# Fitting a minibinder to the ATP synthase epsilon chain

The surface this binder covers is a patch of beta strands and neighbouring loops on the ATP synthase epsilon chain of Idiomarina loihiensis. The binder, a 92-residue miniprotein, lays its first and fourth helices across it.

Target sequence: MATQTLNLDVVSAEDKLFSGVVQTVQVTGSEGELGIYPGHAPLLTKIKPGMVRYVSEAGDEELLYVAGGVLEVQPGHVIVLADVAVRGDELDLQEAEAAKKRAEEAIADSGSDVTYAEAIAELSRALAQIDIIRKLKR

Starting binder: SKISKELWKQLFPLLKEAMEDVAEKLKKSGKSKGAIEFLEKILDILESKKYDKENLKKVYDLLKEFMKKFPEEVTKSIKIMYYLVKRFLENN

Co-folded model of the target and the binder:
Amino acid sequence: MATQTLNLDVVSAEDKLFSGVVQTVQVTGSEGELGIYPGHAPLLTKIKPGMVRYVSEAGDEELLYVAGGVLEVQPGHVIVLADVAVRGDELDLQEAEAAKKRAEEAIADSGSDVTYAEAIAELSRALAQIDIIRKLKR
Amino acid sequence: SKISKELWKQLFPLLKEAMEDVAEKLKKSGKSKGAIEFLEKILDILESKKYDKENLKKVYDLLKEFMKKFPEEVTKSIKIMYYLVKRFLENN
Repeated sequence: MATQTLNLDVVSAEDKLFSGVVQTVQVTGSEGELGIYPGHAPLLTKIKPGMVRYVSEAGDEELLYVAGGVLEVQPGHVIVLADVAVRGDELDLQEAEAAKKRAEEAIADSGSDVTYAEAIAELSRALAQIDIIRKLKR
Repeated sequence: SKISKELWKQLFPLLKEAMEDVAEKLKKSGKSKGAIEFLEKILDILESKKYDKENLKKVYDLLKEFMKKFPEEVTKSIKIMYYLVKRFLENN
């Protein structure tokens, strides 16, 4: 019995980071992780900044960071539309930890709800990048 | 490939939420009243219950004009929405 697969495109407005056949895709949805398998119902939803994980046809796991976007699911085809997409092995831990520290300091210094919300969002992005980097270290 | 009717029903609410988020941020920053009024034109179309290609084309044209008139206000979210609208119009 052949393993069912999906066509996955991970794209920005200007570039295509990945296009190929995969077994599964996981993204960071607004309410938690979303796992997309062959036969998944049509879906159009926002995704948070975070990890995109896919399993190649050969069974290898690949990790990307996306800075938010939209997930489009159609029969046999998944598109991740992101403004920025970066391969996990291209993320810089020192930069991500510095961003985490700056966000934590901004939270402590927040004078308004808007400033606080922006700092929380920055922290969430930094933590997502750190998590991806640490998952790639064995 | 043809975009399913289910996705068309999901598109307009998603666009509306994104445009509301942008407008809210502009209001809080105290920036450009003209940009806010322009986004409200887009929101008026998105609040209709007629989720069709004609209304999506109007949204597309307004998004193009917004990006031209207010380039400093074009966020990543607006760029993604513009690409998404273009994709739906081209693959109908």

All structures and binding effects described here are computed, not measured.

At the start, the binder's helix 1 runs over target residues P42 to K46, while helix 4 reaches target V70, E72, I79 and L81 to D83. Each step makes substitutions in the current lead, the best binder so far, and they carry forward only if predicted binding improves.

## Step 1: K76->H

Does K76->H bring stronger predicted binding than the starting design has? Yes, it does, and the variant becomes the current lead.

On helix 4, histidine rests against target D83 just as lysine did. A compact ring replaces a long, charged chain, but the unchanged contact leaves the gain unexplained.

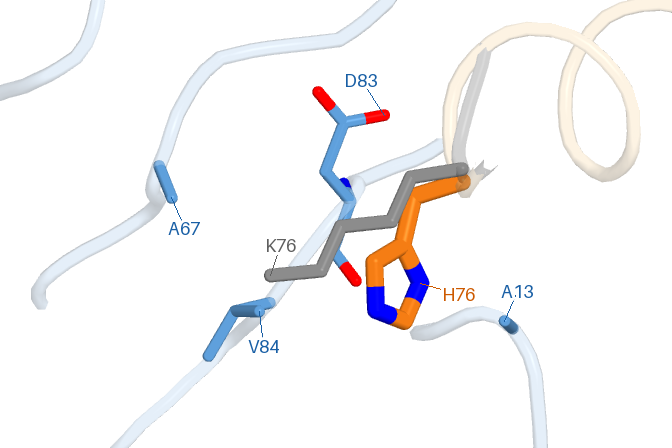
K76->H, with the old side chain in gray, the new one in orange, and target A13, A67, D83 and V84 in blue. Each close-up shows one of several predicted models, with close polar atoms joined by dashes; the text goes by what most predictions agree on, which may be fewer bonds.

## Step 2: K28->L

After K28->L, is the binder expected to attach better? No, about as before, so K28 stays.

This helix 1 lysine lies against target V114, which leucine only grazes. That outlying contact appears to contribute little.

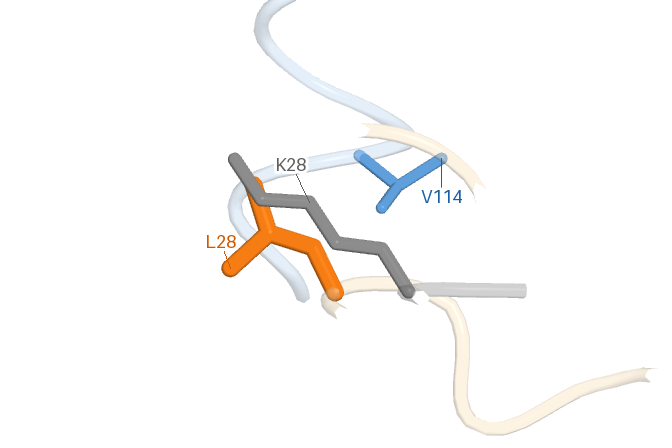
K28->L beside target V114.

## Step 3: A18->S/S77->E/Y83->M

Does the A18->S/S77->E/Y83->M variant lose affinity? No, it gains predicted affinity and becomes the current lead.

Binder positions 18 and 77 previously had no steady partner. Now E77 forms a salt bridge with target K46, which S18 brushes. M83 gives up the tyrosine's hydrogen bond to the backbone of target A13 but fits against S12 and A13. Charge pairing and methionine's flexibility may both help, though neither is tested alone.

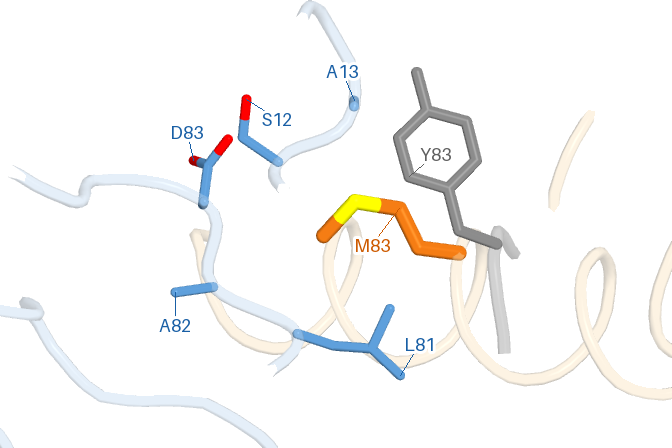
Y83->M among target S12, A13 and L81.

## Step 4: L14->M/I80->F/R87->K

Does L14->M/I80->F/R87->K bring stronger binding than the current lead has? No, predicted binding weakens sharply, and the variant is dropped.

M14 adds contact with target V70, and F80 with target L81 and A82. K87, however, loses the arginine's salt bridge to target E72 and its packing against I79. That loss, or crowding by the phenyl ring, may outweigh the added contacts.

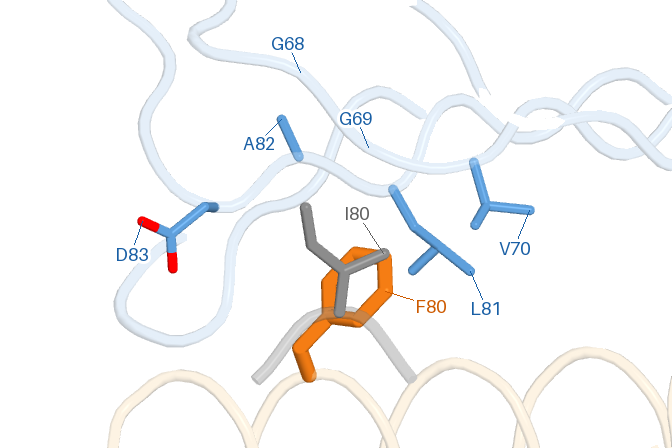
I80->F near target G69, V70, L81 and A82.

## Step 5: L11->A

With L11->A, does the binder attach better? No, modelled attachment is about the same, and L11 stays.

On helix 1, leucine presses against target L44, which alanine scarcely reaches. Meanwhile binder S18 gains a hydrogen bond to target K46. Bulk at position 11 seems dispensable, perhaps because neighbouring binder residues also cover target L44.

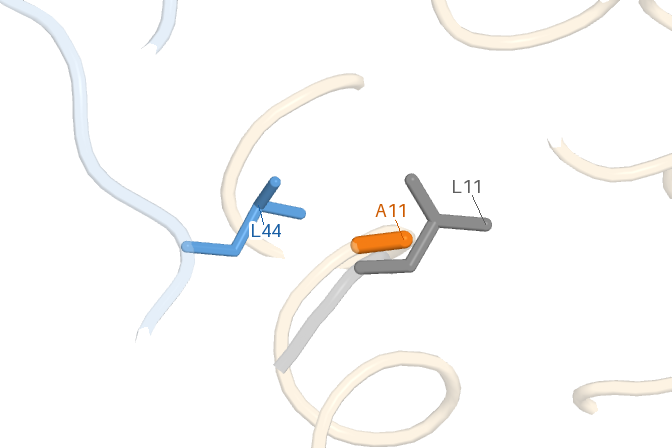
L11->A beside target L44.

## Step 6: I3->E/H76->R/I80->T

Does I3->E/H76->R/I80->T cost affinity? No, predicted affinity is preserved, but without a gain the current lead stands.

T80 trades contact with target G69 and V70 for packing against L81 and a hydrogen bond to D83. R76 lies against target D83 and V84 without the histidine's hydrogen bond, and E3, in the binder's opening loop, meets target P42. Gains and losses may cancel.

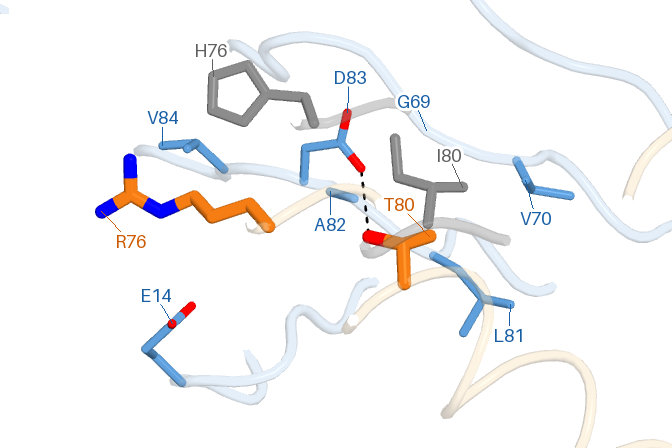
I80->T and H76->R with target V70, L81, D83 and V84.

## Step 7: Q10->A/L14->R/H76->N

Does Q10->A/L14->R/H76->N strengthen binding? No, predicted binding is far weaker, and none of these substitutions is kept.

The variant cannot be placed reliably on the target, so its contacts are unknown. In the current lead, Q10 hydrogen-bonds to the backbone of target L44, H76 bonds to target D83, and L14 covers target L44, T45 and K46. Arginine at 14 would plausibly suit neither the oily leucine nor the positive lysine facing it.

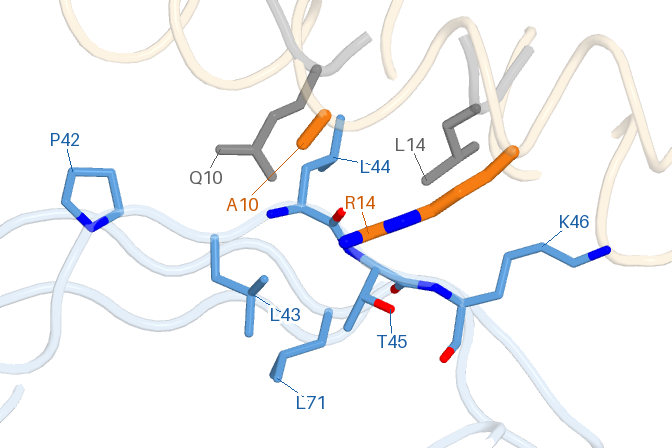
L14->R and Q10->A, laid onto the earlier design's pose, near target L43, L44, T45 and K46.

## Step 8: Q10->M/M19->F/I80->T

After Q10->M/M19->F/I80->T, does the binder attach better? Yes, it is predicted to, and this variant becomes the current lead.

M10 exchanges the glutamine's hydrogen bond for packing against both target L43 and L44, a nonpolar setting suited to methionine. T80 again meets target L81 and hydrogen-bonds to D83, while F19 has no lasting target contact. The gain comes even though binder E77 loses its bridge to target K46 and sits near the like-charged target D83. Since I80->T also appeared in a neutral step, it cannot simply take the credit.

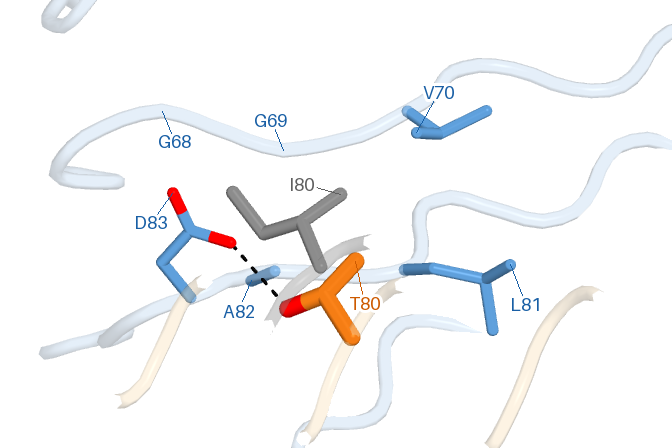
I80->T among target G69, V70, L81 and D83.

## Step 9: E6->N/K79->R/R87->L

Does the E6->N/K79->R/R87->L variant lose affinity? Yes, much of its predicted affinity is lost, so it is set aside.

L87 cannot pair with target E72 and only skims I79 and L81. R79 shifts to target D83, giving up the lysine's salt bridge with target E14, and N6 lets go of target P42. The broken charge pairs on helix 4 are a likely cause, even though binder E77 regains its bridge to target K46.

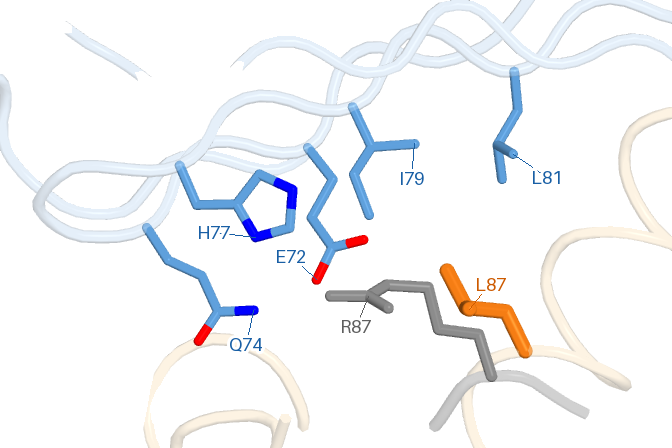
R87->L facing target E72, I79 and L81.

## Step 10: S4->Q/L14->V/K57->Q

Does S4->Q/L14->V/K57->Q bring stronger binding? No, computed binding roughly matches the current lead, which stays.

Q4 loses the backbone hydrogen bond to target Q74, and V14 keeps only target L44 among the leucine's partners. Position 57, on helix 3, has no steady target contact either way. A smaller branched hydrophobe seems adequate at 14.

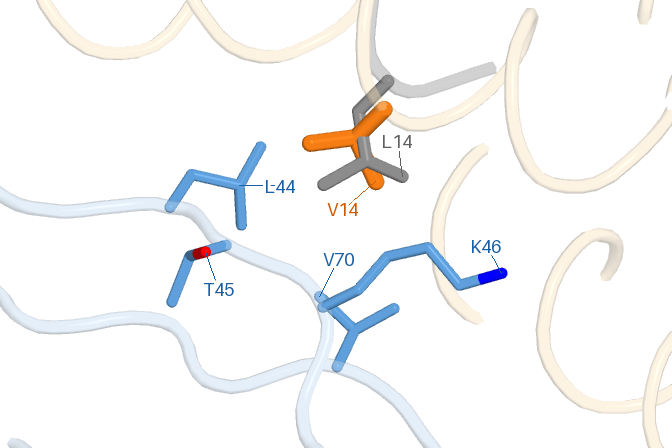
L14->V with target L44, T45, K46 and V70.

## Step 11: L7->M/L11->A/L14->V

With L7->M/L11->A/L14->V, is attachment any better? No, it is predicted to be much as before, and the leucines stay.

M7 reproduces the leucine's contacts with target P42, L43, L44, E72 and Q74. A11 hardly reaches target L44, while V14 meets target L44 and V70. This face of helix 1 apparently tolerates some reshaping with nonpolar side chains.

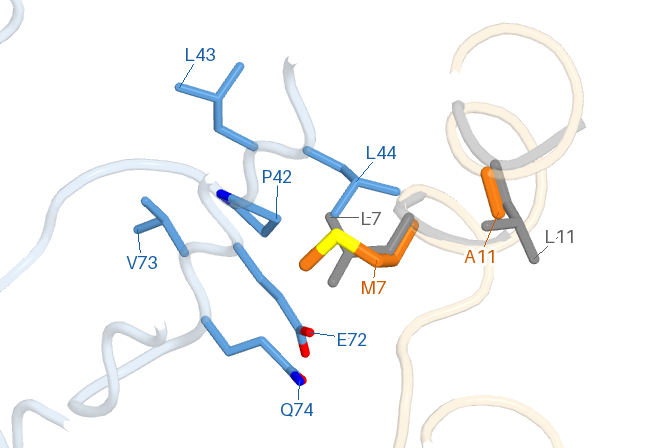
L7->M and L11->A near target P42, L44, E72 and Q74.

## Step 12: S4->M/M10->Y/R87->K

Is affinity lost with S4->M/M10->Y/R87->K? Yes, predicted affinity falls, and the current lead is retained.

M4 loses the backbone hydrogen bond to target Q74, a loss tolerated earlier. Y10 still covers target L43 and L44. K87 keeps a salt bridge to target E72 but lacks the arginine's packing against E72 and I79. Charge alone may be insufficient at 87, although the other substitutions could share the blame.

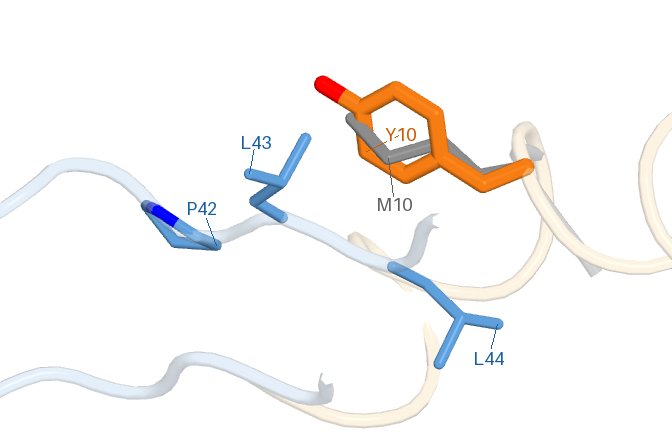
M10->Y beside target P42, L43 and L44.

## Step 13: D21->L

Does D21->L make binding stronger? No, predicted binding is about level, so D21 remains.

This helix 1 aspartate paired with target K46 in the starting design but only grazes it in the current lead. Leucine finds no steady partner, so little seems to be lost or gained.

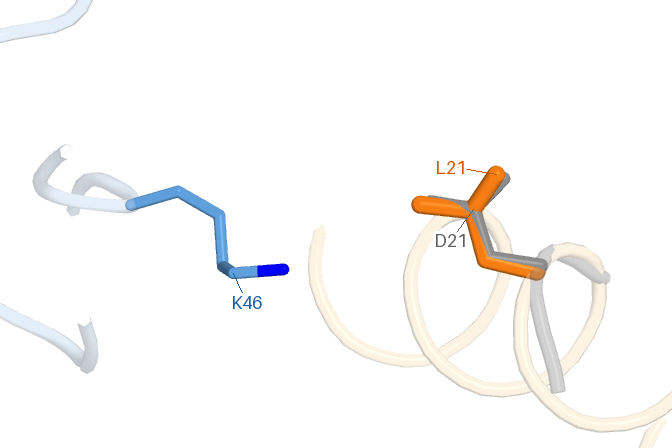
D21->L near target K46.

## Step 14: E6->R/L14->E/E17->N

After E6->R/L14->E/E17->N, does the binder attach better? No, it is predicted to attach far less well, and the variant is dropped.

R6 maintains contact with target P42, and N17 loses only a faint touch on target K46. E14 just skims target L44, T45 and K46 and no longer reaches V70. Replacing a well-seated hydrophobe with a carboxylate, which prefers water, is the likeliest cause.

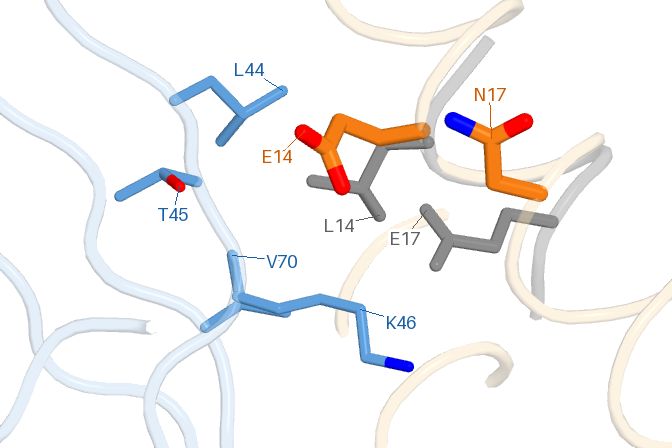
L14->E and E17->N with target L44, T45, K46 and V70.

## Step 15: L11->F/K28->H/H76->L

Does the L11->F/K28->H/H76->L variant lose affinity? Yes, modelled affinity drops, leaving the current lead in place.

F11 still rests on target L44, and position 28 has no steady partner before or after. L76 loses target V84 and sets a purely nonpolar group against the charged target D83. That mismatch or the extra bulk at 11 may be responsible, but the contacts do not settle it.

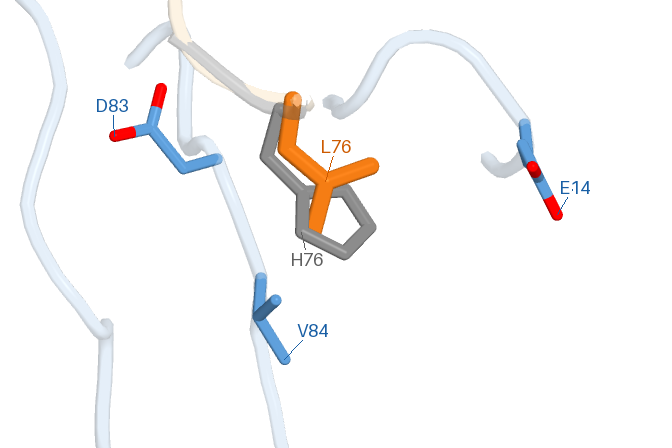
H76->L near target E14, D83 and V84.

## Step 16: K2->L/L7->F/L14->A

Does stronger binding follow from K2->L/L7->F/L14->A? No, predicted binding weakens greatly, and nothing is carried forward.

L2 loses a glancing touch on target Q74, and F7 keeps the leucine's partners. A14 scarcely reaches target L44 and K46, and binder R87 stops packing against target E72. Alanine may be too small where valine sufficed, and the ring at 7 may disturb its neighbours.

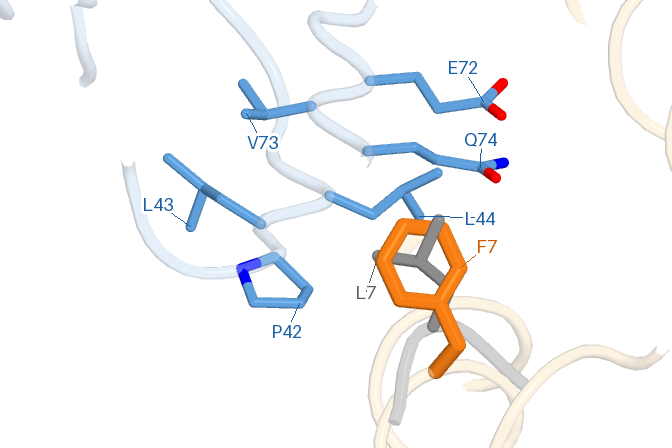
L7->F among target P42, L43, L44, E72 and Q74.

## Step 17: M10->L/D21->L/L84->K

With M10->L/D21->L/L84->K, does the binder attach better? No, its predicted attachment is far poorer, so the current lead stands.

No dependable model of the complex emerges. D21->L was neutral alone, and M10->L preserves nonpolar character. Suspicion therefore falls on L84->K, which would put a charge where leucine sits against the hydrophobic target residues V70 and L81.

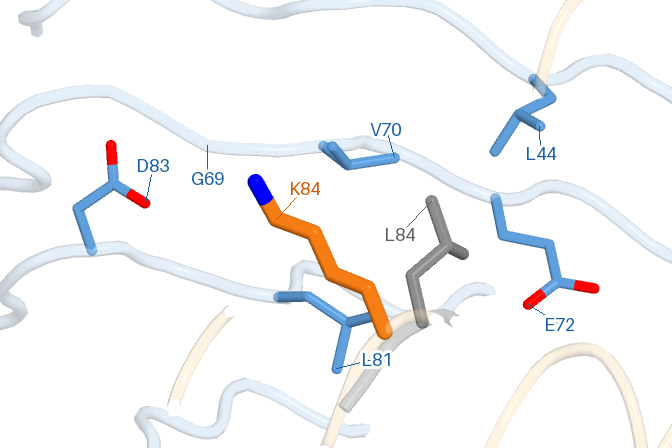
L84->K near target L44, V70, E72 and L81.

## The resulting design

The best design overall comes from step 8. It carries Q10->M/A18->S/M19->F/K76->H/S77->E/I80->T/Y83->M and is predicted to bind far better than the start.

Final binder: SKISKELWKMLFPLLKESFEDVAEKLKKSGKSKGAIEFLEKILDILESKKYDKENLKKVYDLLKEFMKKFPEEVTHEIKTMYMLVKRFLENN

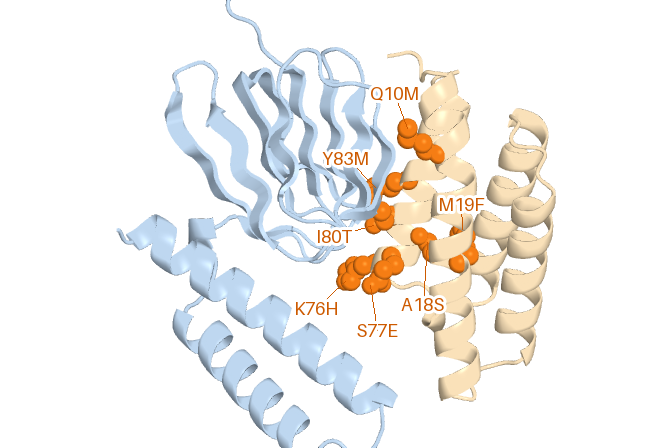
The whole final complex, with the target in pale blue, the binder in pale orange and side chains that differ from the start as orange spheres.

## What this target wants from a binder

The predictions favor a nonpolar centre over target L43, L44, V70 and L81, supplied by binder L7, M10, L14, L84 and F88. Medium-sized side chains suit helix 1: leucine or methionine at 7, methionine at 10, and leucine or valine at 14. Binder positions 11, 21 and 28 each tolerate a lone substitution.

Around that centre, they favor arginine at binder position 87, which both pairs with target E72 and lies against I79. Near target D83, histidine at 76 outperforms lysine, the only gain traced to a single substitution. A hydrogen-bonding threonine at 80 and a flexible methionine at 83 belong to improving combinations.

The predictions argue against a charge at binder position 14 or 84, alanine at 14, and replacing R87. Variants with new aromatic rings at 7, 10, 11 or 80 also fare worse. All these warnings come from combined substitutions, so the blame at any one position remains an inference.